Side-chain swaps in a minibinder for a bacterial N-acetyltransferase

The target is an N-acetyltransferase from Lactobacillales, or possibly one domain of it: MKIAMGLLSFISDFKDFDRLNKLCEKYQNEDNRALYLWKDEDTENFIGVIGVEFDDEDVLVRQIAVNPSFRHEGIAHKMLDAVQEINRKKSLMGTLELTSILTHWKEAPK

The starting binder is: HIDVYLSVQGGILWYRMDVTDDDGNYYKGPLIPMSEKQERDMLKLADTSKSIEDFQERLTDYLLNN

The two are predicted to dock like this:
């Protein structure tokens, strides 16, 4: 959880500790939510986090963050690809905070 | 209350408007493909909005009328 909190804090809304704690409580307490960590194979460091909410039809991406030092290497796109692959029978949805990421993900080679 | 969600399917953007009524009942809307014009207009709204809440409100109104 501490690693996930560190990565989530790169999102401006979650630089506030109270907001970050409330978010993490949702993932700990709600069975239909999951946090996934992305590990960089070269450094062995966790450099990305993606937070999702499930139901029978959808996987809804609510948070995505990448360590600023690893931005522009397509990590966000790779995390979205992985979430869709794990959940291939579900529709991948995103909140409006993800508008830019989803627009660019649409245009990426598959 | 209306929430707008986005999806990518078939190389294009789709949107869905979900409704939560005054009693708290939740209804998923249909998934609707975004035109190129709607996508461009949405990106302009994202750039010119003061907050995510402002963006949500403006985008919702835009999609209901366009």
């Amino acid at each position: 959880m501490k690693i996930a909190m560190g990565l989530l804090s790169f999102i401006s809304d979650f630089k506030d500790f109270d907001r970050l704690n409330k978010l993490c409580e949702k993932y700990q307490n709600e069975d239909n939510r999951a946090l996934y960590l992305w590990k960089d194979e070269d450094t062995e460091n966790f450099i990305g986090v993606i937070g999702v909410e499930f139901d029978d039809e959808d996987v809804l991406v609510r948070q995505i963050a990448v360590n600023p030092s690893f931005r522009h290497e397509g990590i966000a796109h790779k995390m979205l690809d992985a979430v869709q692959e794990i959940n291939r029978k579900k529709s991948l949805m995103g909140t409006l905070e993800l508008t830019s990421i989803l627009t660019h993900w649409k245009e990426a080679p598959k | 209350h209306i929430d707008v969600y986005l999806s990518v399917q078939g190389g294009i953007l789709w949107y869905r408007m979900d409704v939560t009524d005054d009693d708290g009942n939740y209804y998923k809307g249909p998934l609707i493909p975004m035109s190129e014009k709607q996508e461009r207009d949405m990106l302009k709204l994202a750039d010119t909005s003061k907050s995510i809440e402002d963006f949500q409100e403006r985008l919702t109104d835009y999609l209901l009328n366009n």

Every structure and outcome here comes from computation, not from measured binding.

Each mutant is made from the best design so far, the parent. The first combines V4->T, L6->V and R16->P, and the predicted outcome is a large loss of affinity. In the parent, binder V4 and L6 rest on target L96, while R16 forms a salt bridge with target D58. Proline removes that charge and suits a strand poorly, but the mutant cannot be placed reliably on the target, and no single swap can be blamed.

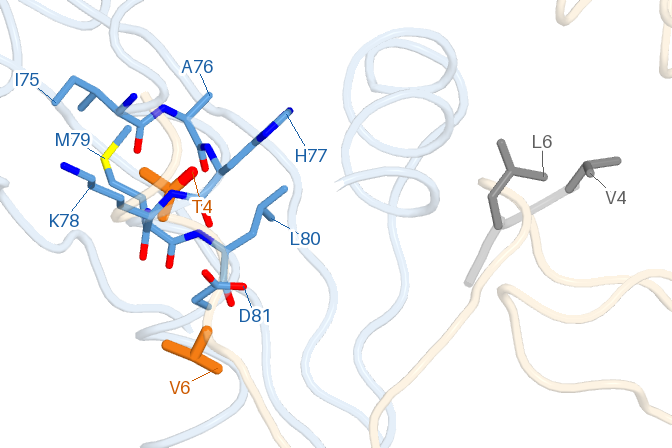
L6->V and V4->T laid onto the parent's pose, with target I75 to D81; old side chains are gray, new ones orange and target residues blue. Only one of the repeated predictions is pictured each time, with dashes for its possible hydrogen bonds; only those that persist from model to model count as bonds in the text.

L6->V on its own is predicted to lower affinity. Valine keeps the first strand's backbone hydrogen bond to target G94 but loses leucine's contacts with target L96 and T99. Binder Q9 gains a hydrogen bond to target S91, yet the shorter side chain probably leaves too much hydrophobic surface uncovered.

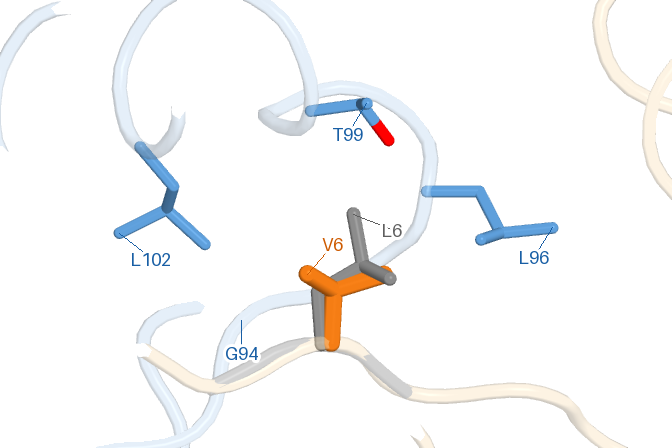
L6->V with target G94, L96, T99 and L102.

With A46->K, in the first helix, predicted engagement stays about level. Alanine has no lasting target contact, whereas lysine lies against target T99 and hydrogen-bonds to S100. Binder L43 meanwhile loses target T103, which may offset the gain. The parent stays.

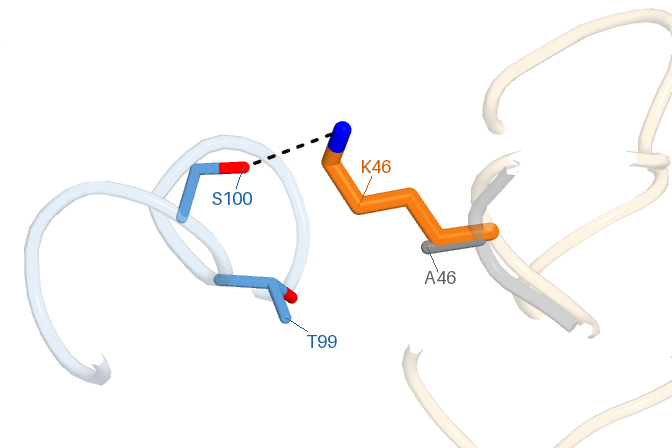
A46->K with target T99 and S100.

M42->F, in the same helix, is computed to be unfavorable for binding. Both side chains touch target T99, so the differences lie elsewhere: binder Q9 and G11 gain hydrogen bonds, but R16 leaves target M93 and K28 loses its salt bridge to target E57. The rigid ring may shift how the binder sits.

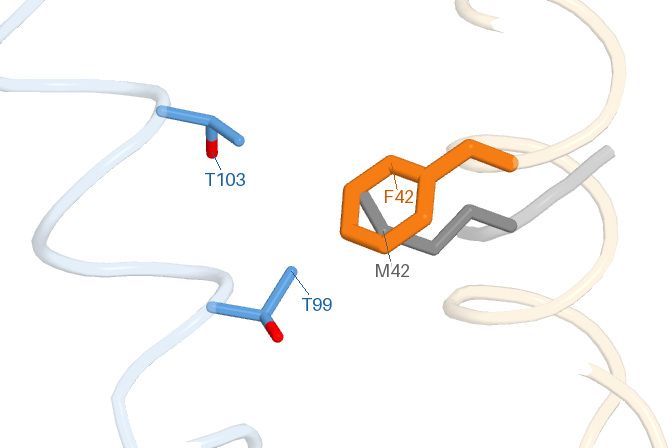
M42->F with target T99 and T103.

The mutant with Y5->Q, I52->V and F55->L is expected to bind less strongly than the parent. Each new side chain is smaller and keeps only part of the old footprint: Q5 loses target T95, and on the second helix V52 loses target L96 and L55 loses target T99. Thinner packing is a plausible cause, though the swaps are not separated.

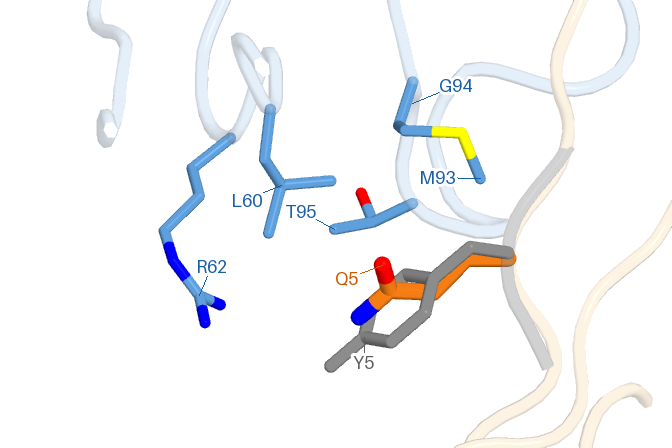
Y5->Q with target L60, R62 and M93 to T95.

For T20->E, I52->V and Q56->K, the prediction is essentially no change in affinity. Binder position 20 stays clear of the target, and K56 leans on target L96 as glutamine does. V52 again gives up L96 while keeping target E97, so that loss seems tolerable in this combination. The swaps are not kept.

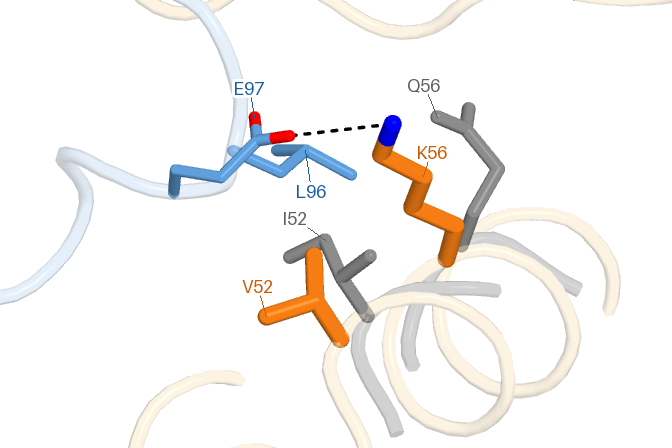
I52->V and Q56->K with target L96 and E97.

Y5->K, V8->I and L31->Q together are modelled as affinity-lowering. I8 meets target L102, W105 and K106 just as valine does, and Q31, in a loop, still touches target M93. However, K5 loses target T95, and binder S7 loses its hydrogen bond to the backbone of target L92. Both mutants lacking the ring at position 5 lose T95 and fare worse, which suggests a role for it without isolating one.

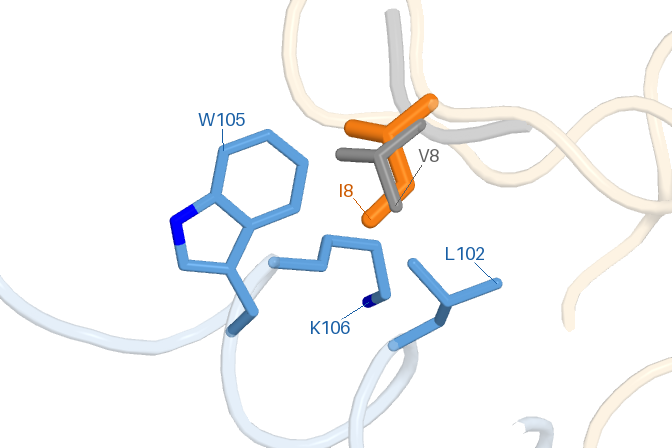
V8->I with target L102, W105 and K106.

With Y5->F, R16->L and M42->S, predicted engagement fades sharply. No dependable pose emerges, so I can only reason from the parent. Phenylalanine keeps the ring, but leucine cannot pair with target D58, and serine offers much less than methionine to pack against target T99. Either loss could contribute.

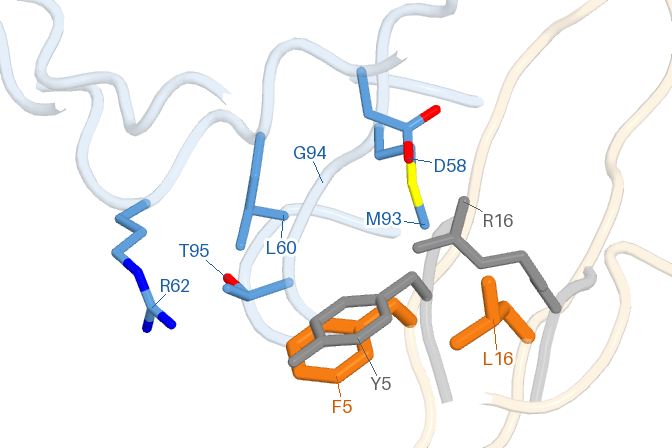
Y5->F and R16->L with target D58, L60, R62 and M93 to T95.

The combination of I52->V, Q56->K and L59->F, all on the second helix, is predicted to be neutral for binding. F59 touches target L96 as leucine does, V52 again lets go of it, and K56 now adds a salt bridge to target E97. This helix seems to accept some reshaping, but the added charge pair brings no net benefit, and the parent stays.

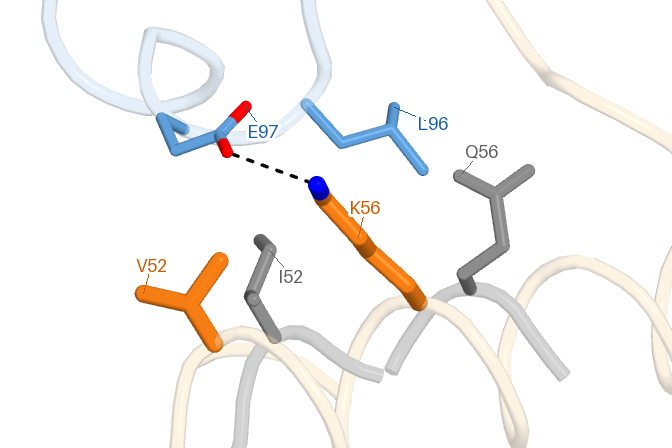
I52->V and Q56->K with target L96 and E97.

The mutant carrying V19->E, A46->K and F55->Y is expected to bind more strongly than the parent. Binder position 19 has no persistent target contact before or after. K46 again reaches target T99 and S100, while Y55 keeps phenylalanine's packing on target L96 and T99 and adds a hydrogen bond to T99. These polar groups suit the target's threonine and serine, but A46->K alone was neutral, and the gain cannot be assigned to one swap. All three go into the new parent.

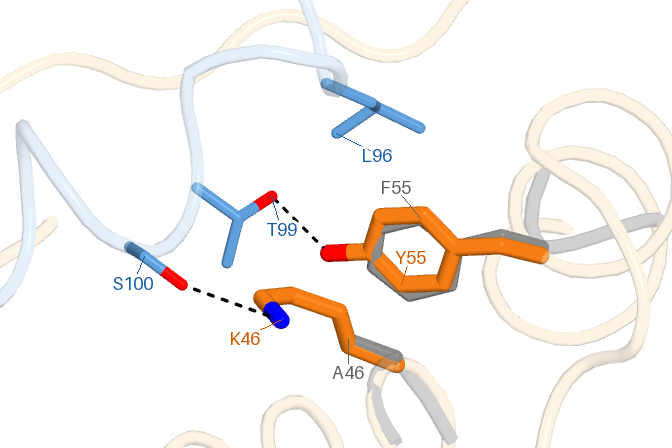
F55->Y and A46->K with target L96, T99 and S100.

For V8->E, G11->E and I52->K, the computed outcome is a large loss of affinity. The binding mode becomes uncertain. In the parent, V8 sits against target L102, W105 and K106, G11 in a loop just grazes K106, and I52 covers target L96. Putting charges against those leucines and the tryptophan is probably costly, even with a target lysine nearby.

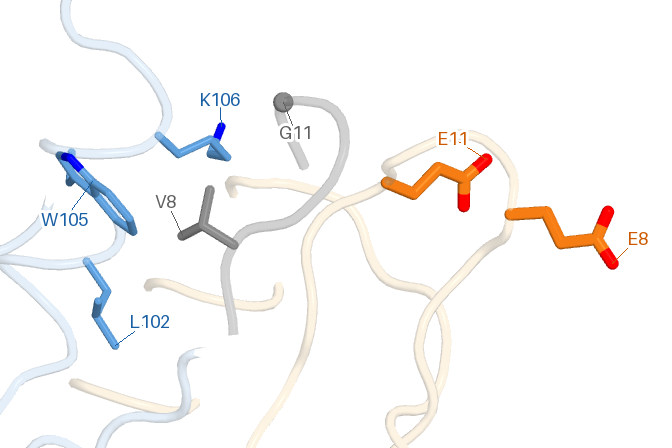
V8->E and G11->E laid onto the parent's pose, with target L102, W105 and K106.

L6->K, E39->Q and L59->I together are predicted to be strongly affinity-lowering. Again there is no trustworthy pose. Lysine would bring a charge to where leucine packs on target L96 and T99, and glutamine cannot keep the salt bridge between binder E39 and target K106. The isoleucine looks milder, though its effect is unknown.

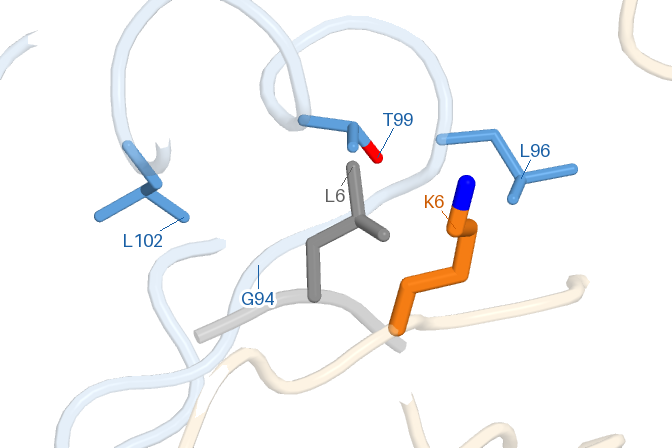
L6->K with target G94, L96, T99 and L102.

With G11->V, R16->E and K46->E, modelled engagement falls steeply. The mutant has no well-defined placement. E16 would face target D58 with a like charge, V11 may strain a loop that relies on glycine's flexibility, and E46 replaces the lysine that reaches target S100. Every mutant lacking R16 does badly, but each carries other swaps too.

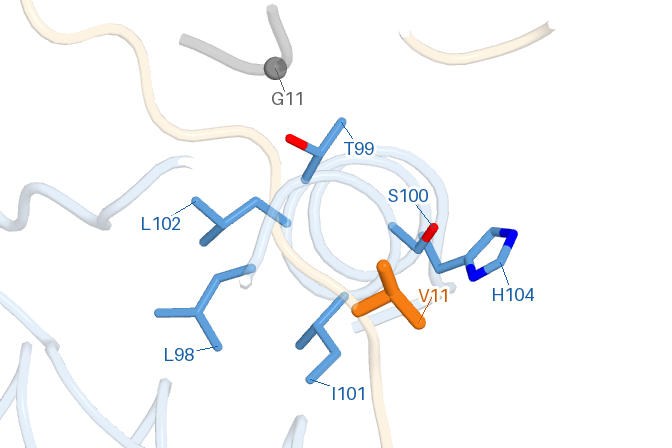
G11->V laid onto the parent's pose, with target L98 to L102 and H104.

T60->I, in the second helix, is predicted to be favorable for binding. Neither side chain makes a sustained contact with the target, so the contacts do not explain the result. Isoleucine might steady the helix or the binder's own packing, but that is a guess. This mutant becomes the parent.

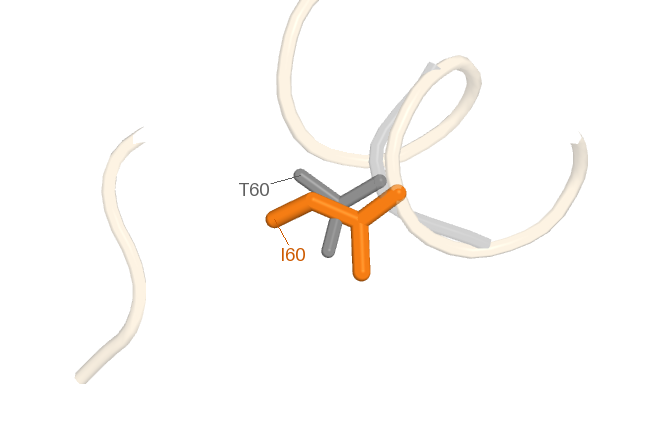
T60->I, with no target residue near enough to draw.

The mutant with L6->I, I52->S and Y55->K is expected to bind far less strongly than the parent. I6 keeps the backbone bond to target G94 and the contact with L96, trading T99 for L102. S52 and K55 lose their hold on the target altogether, and binder M42 and K46 come off target T99. New hydrogen bonds from binder V4, Y5 and K46 apparently cannot make up for the lost packing.

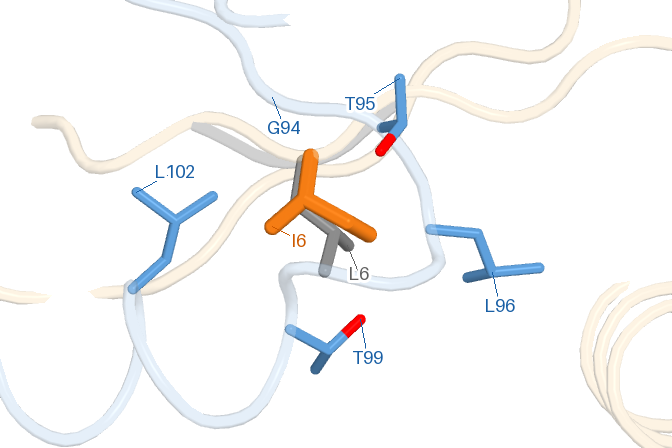
L6->I with target G94 to L96, T99 and L102.

For Y55->F, the predicted outcome is little change in affinity. The ring still packs on target L96 and T99, but the hydrogen bond to T99 goes, as do the contacts of binder L13 with target T103 and binder I52 with L96. The hydroxyl therefore seems dispensable in this background. The parent keeps its tyrosine.

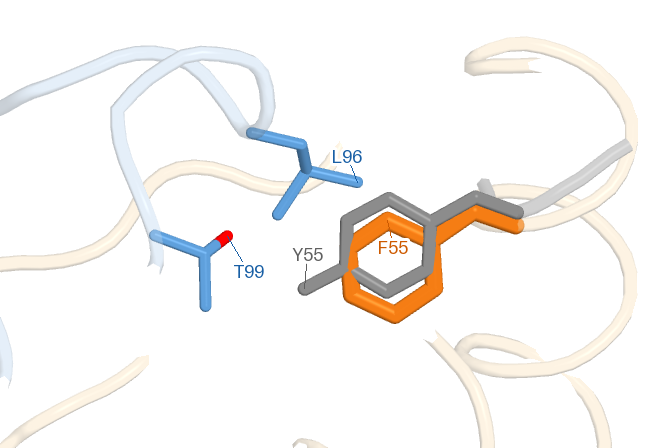
Y55->F with target L96 and T99.

The best design carries V19->E, A46->K, F55->Y and T60->I. It has a confidently modelled interface and is predicted to bind far better than the start: HIDVYLSVQGGILWYRMDETDDDGNYYKGPLIPMSEKQERDMLKLKDTSKSIEDYQERLIDYLLNN

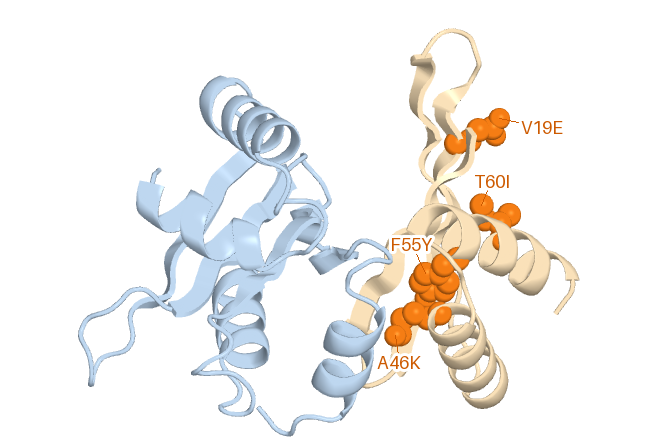
The final complex, with the target pale blue, the binder pale orange and side chains that differ from the start as orange spheres.

The predictions favor a binder that lays its first strand along target L92 to G94 and covers target L96 and T99 with nonpolar side chains. That means leucine rather than valine at binder position 6, methionine rather than phenylalanine at 42, and probably an aromatic ring at 55, where tyrosine and phenylalanine do about equally well. Evidence from combined swaps also supports tyrosine at 5, against target L60 and T95, and aliphatic residues at 8 and 52. Positions 52, 56 and 59 tolerate modest changes.

Around this patch, the favored designs keep complementary charges: binder R16 and K28 facing the acidic stretch of target D55, E57 and D58, and binder E39 facing target K106. They also carry I60, whose predicted benefit is unexplained, and E19 and K46, which have no demonstrated benefit individually. The models argue against charges at 6, 8, 52 or 55, against replacing R16, and against giving up hydrophobic packing for extra hydrogen bonds.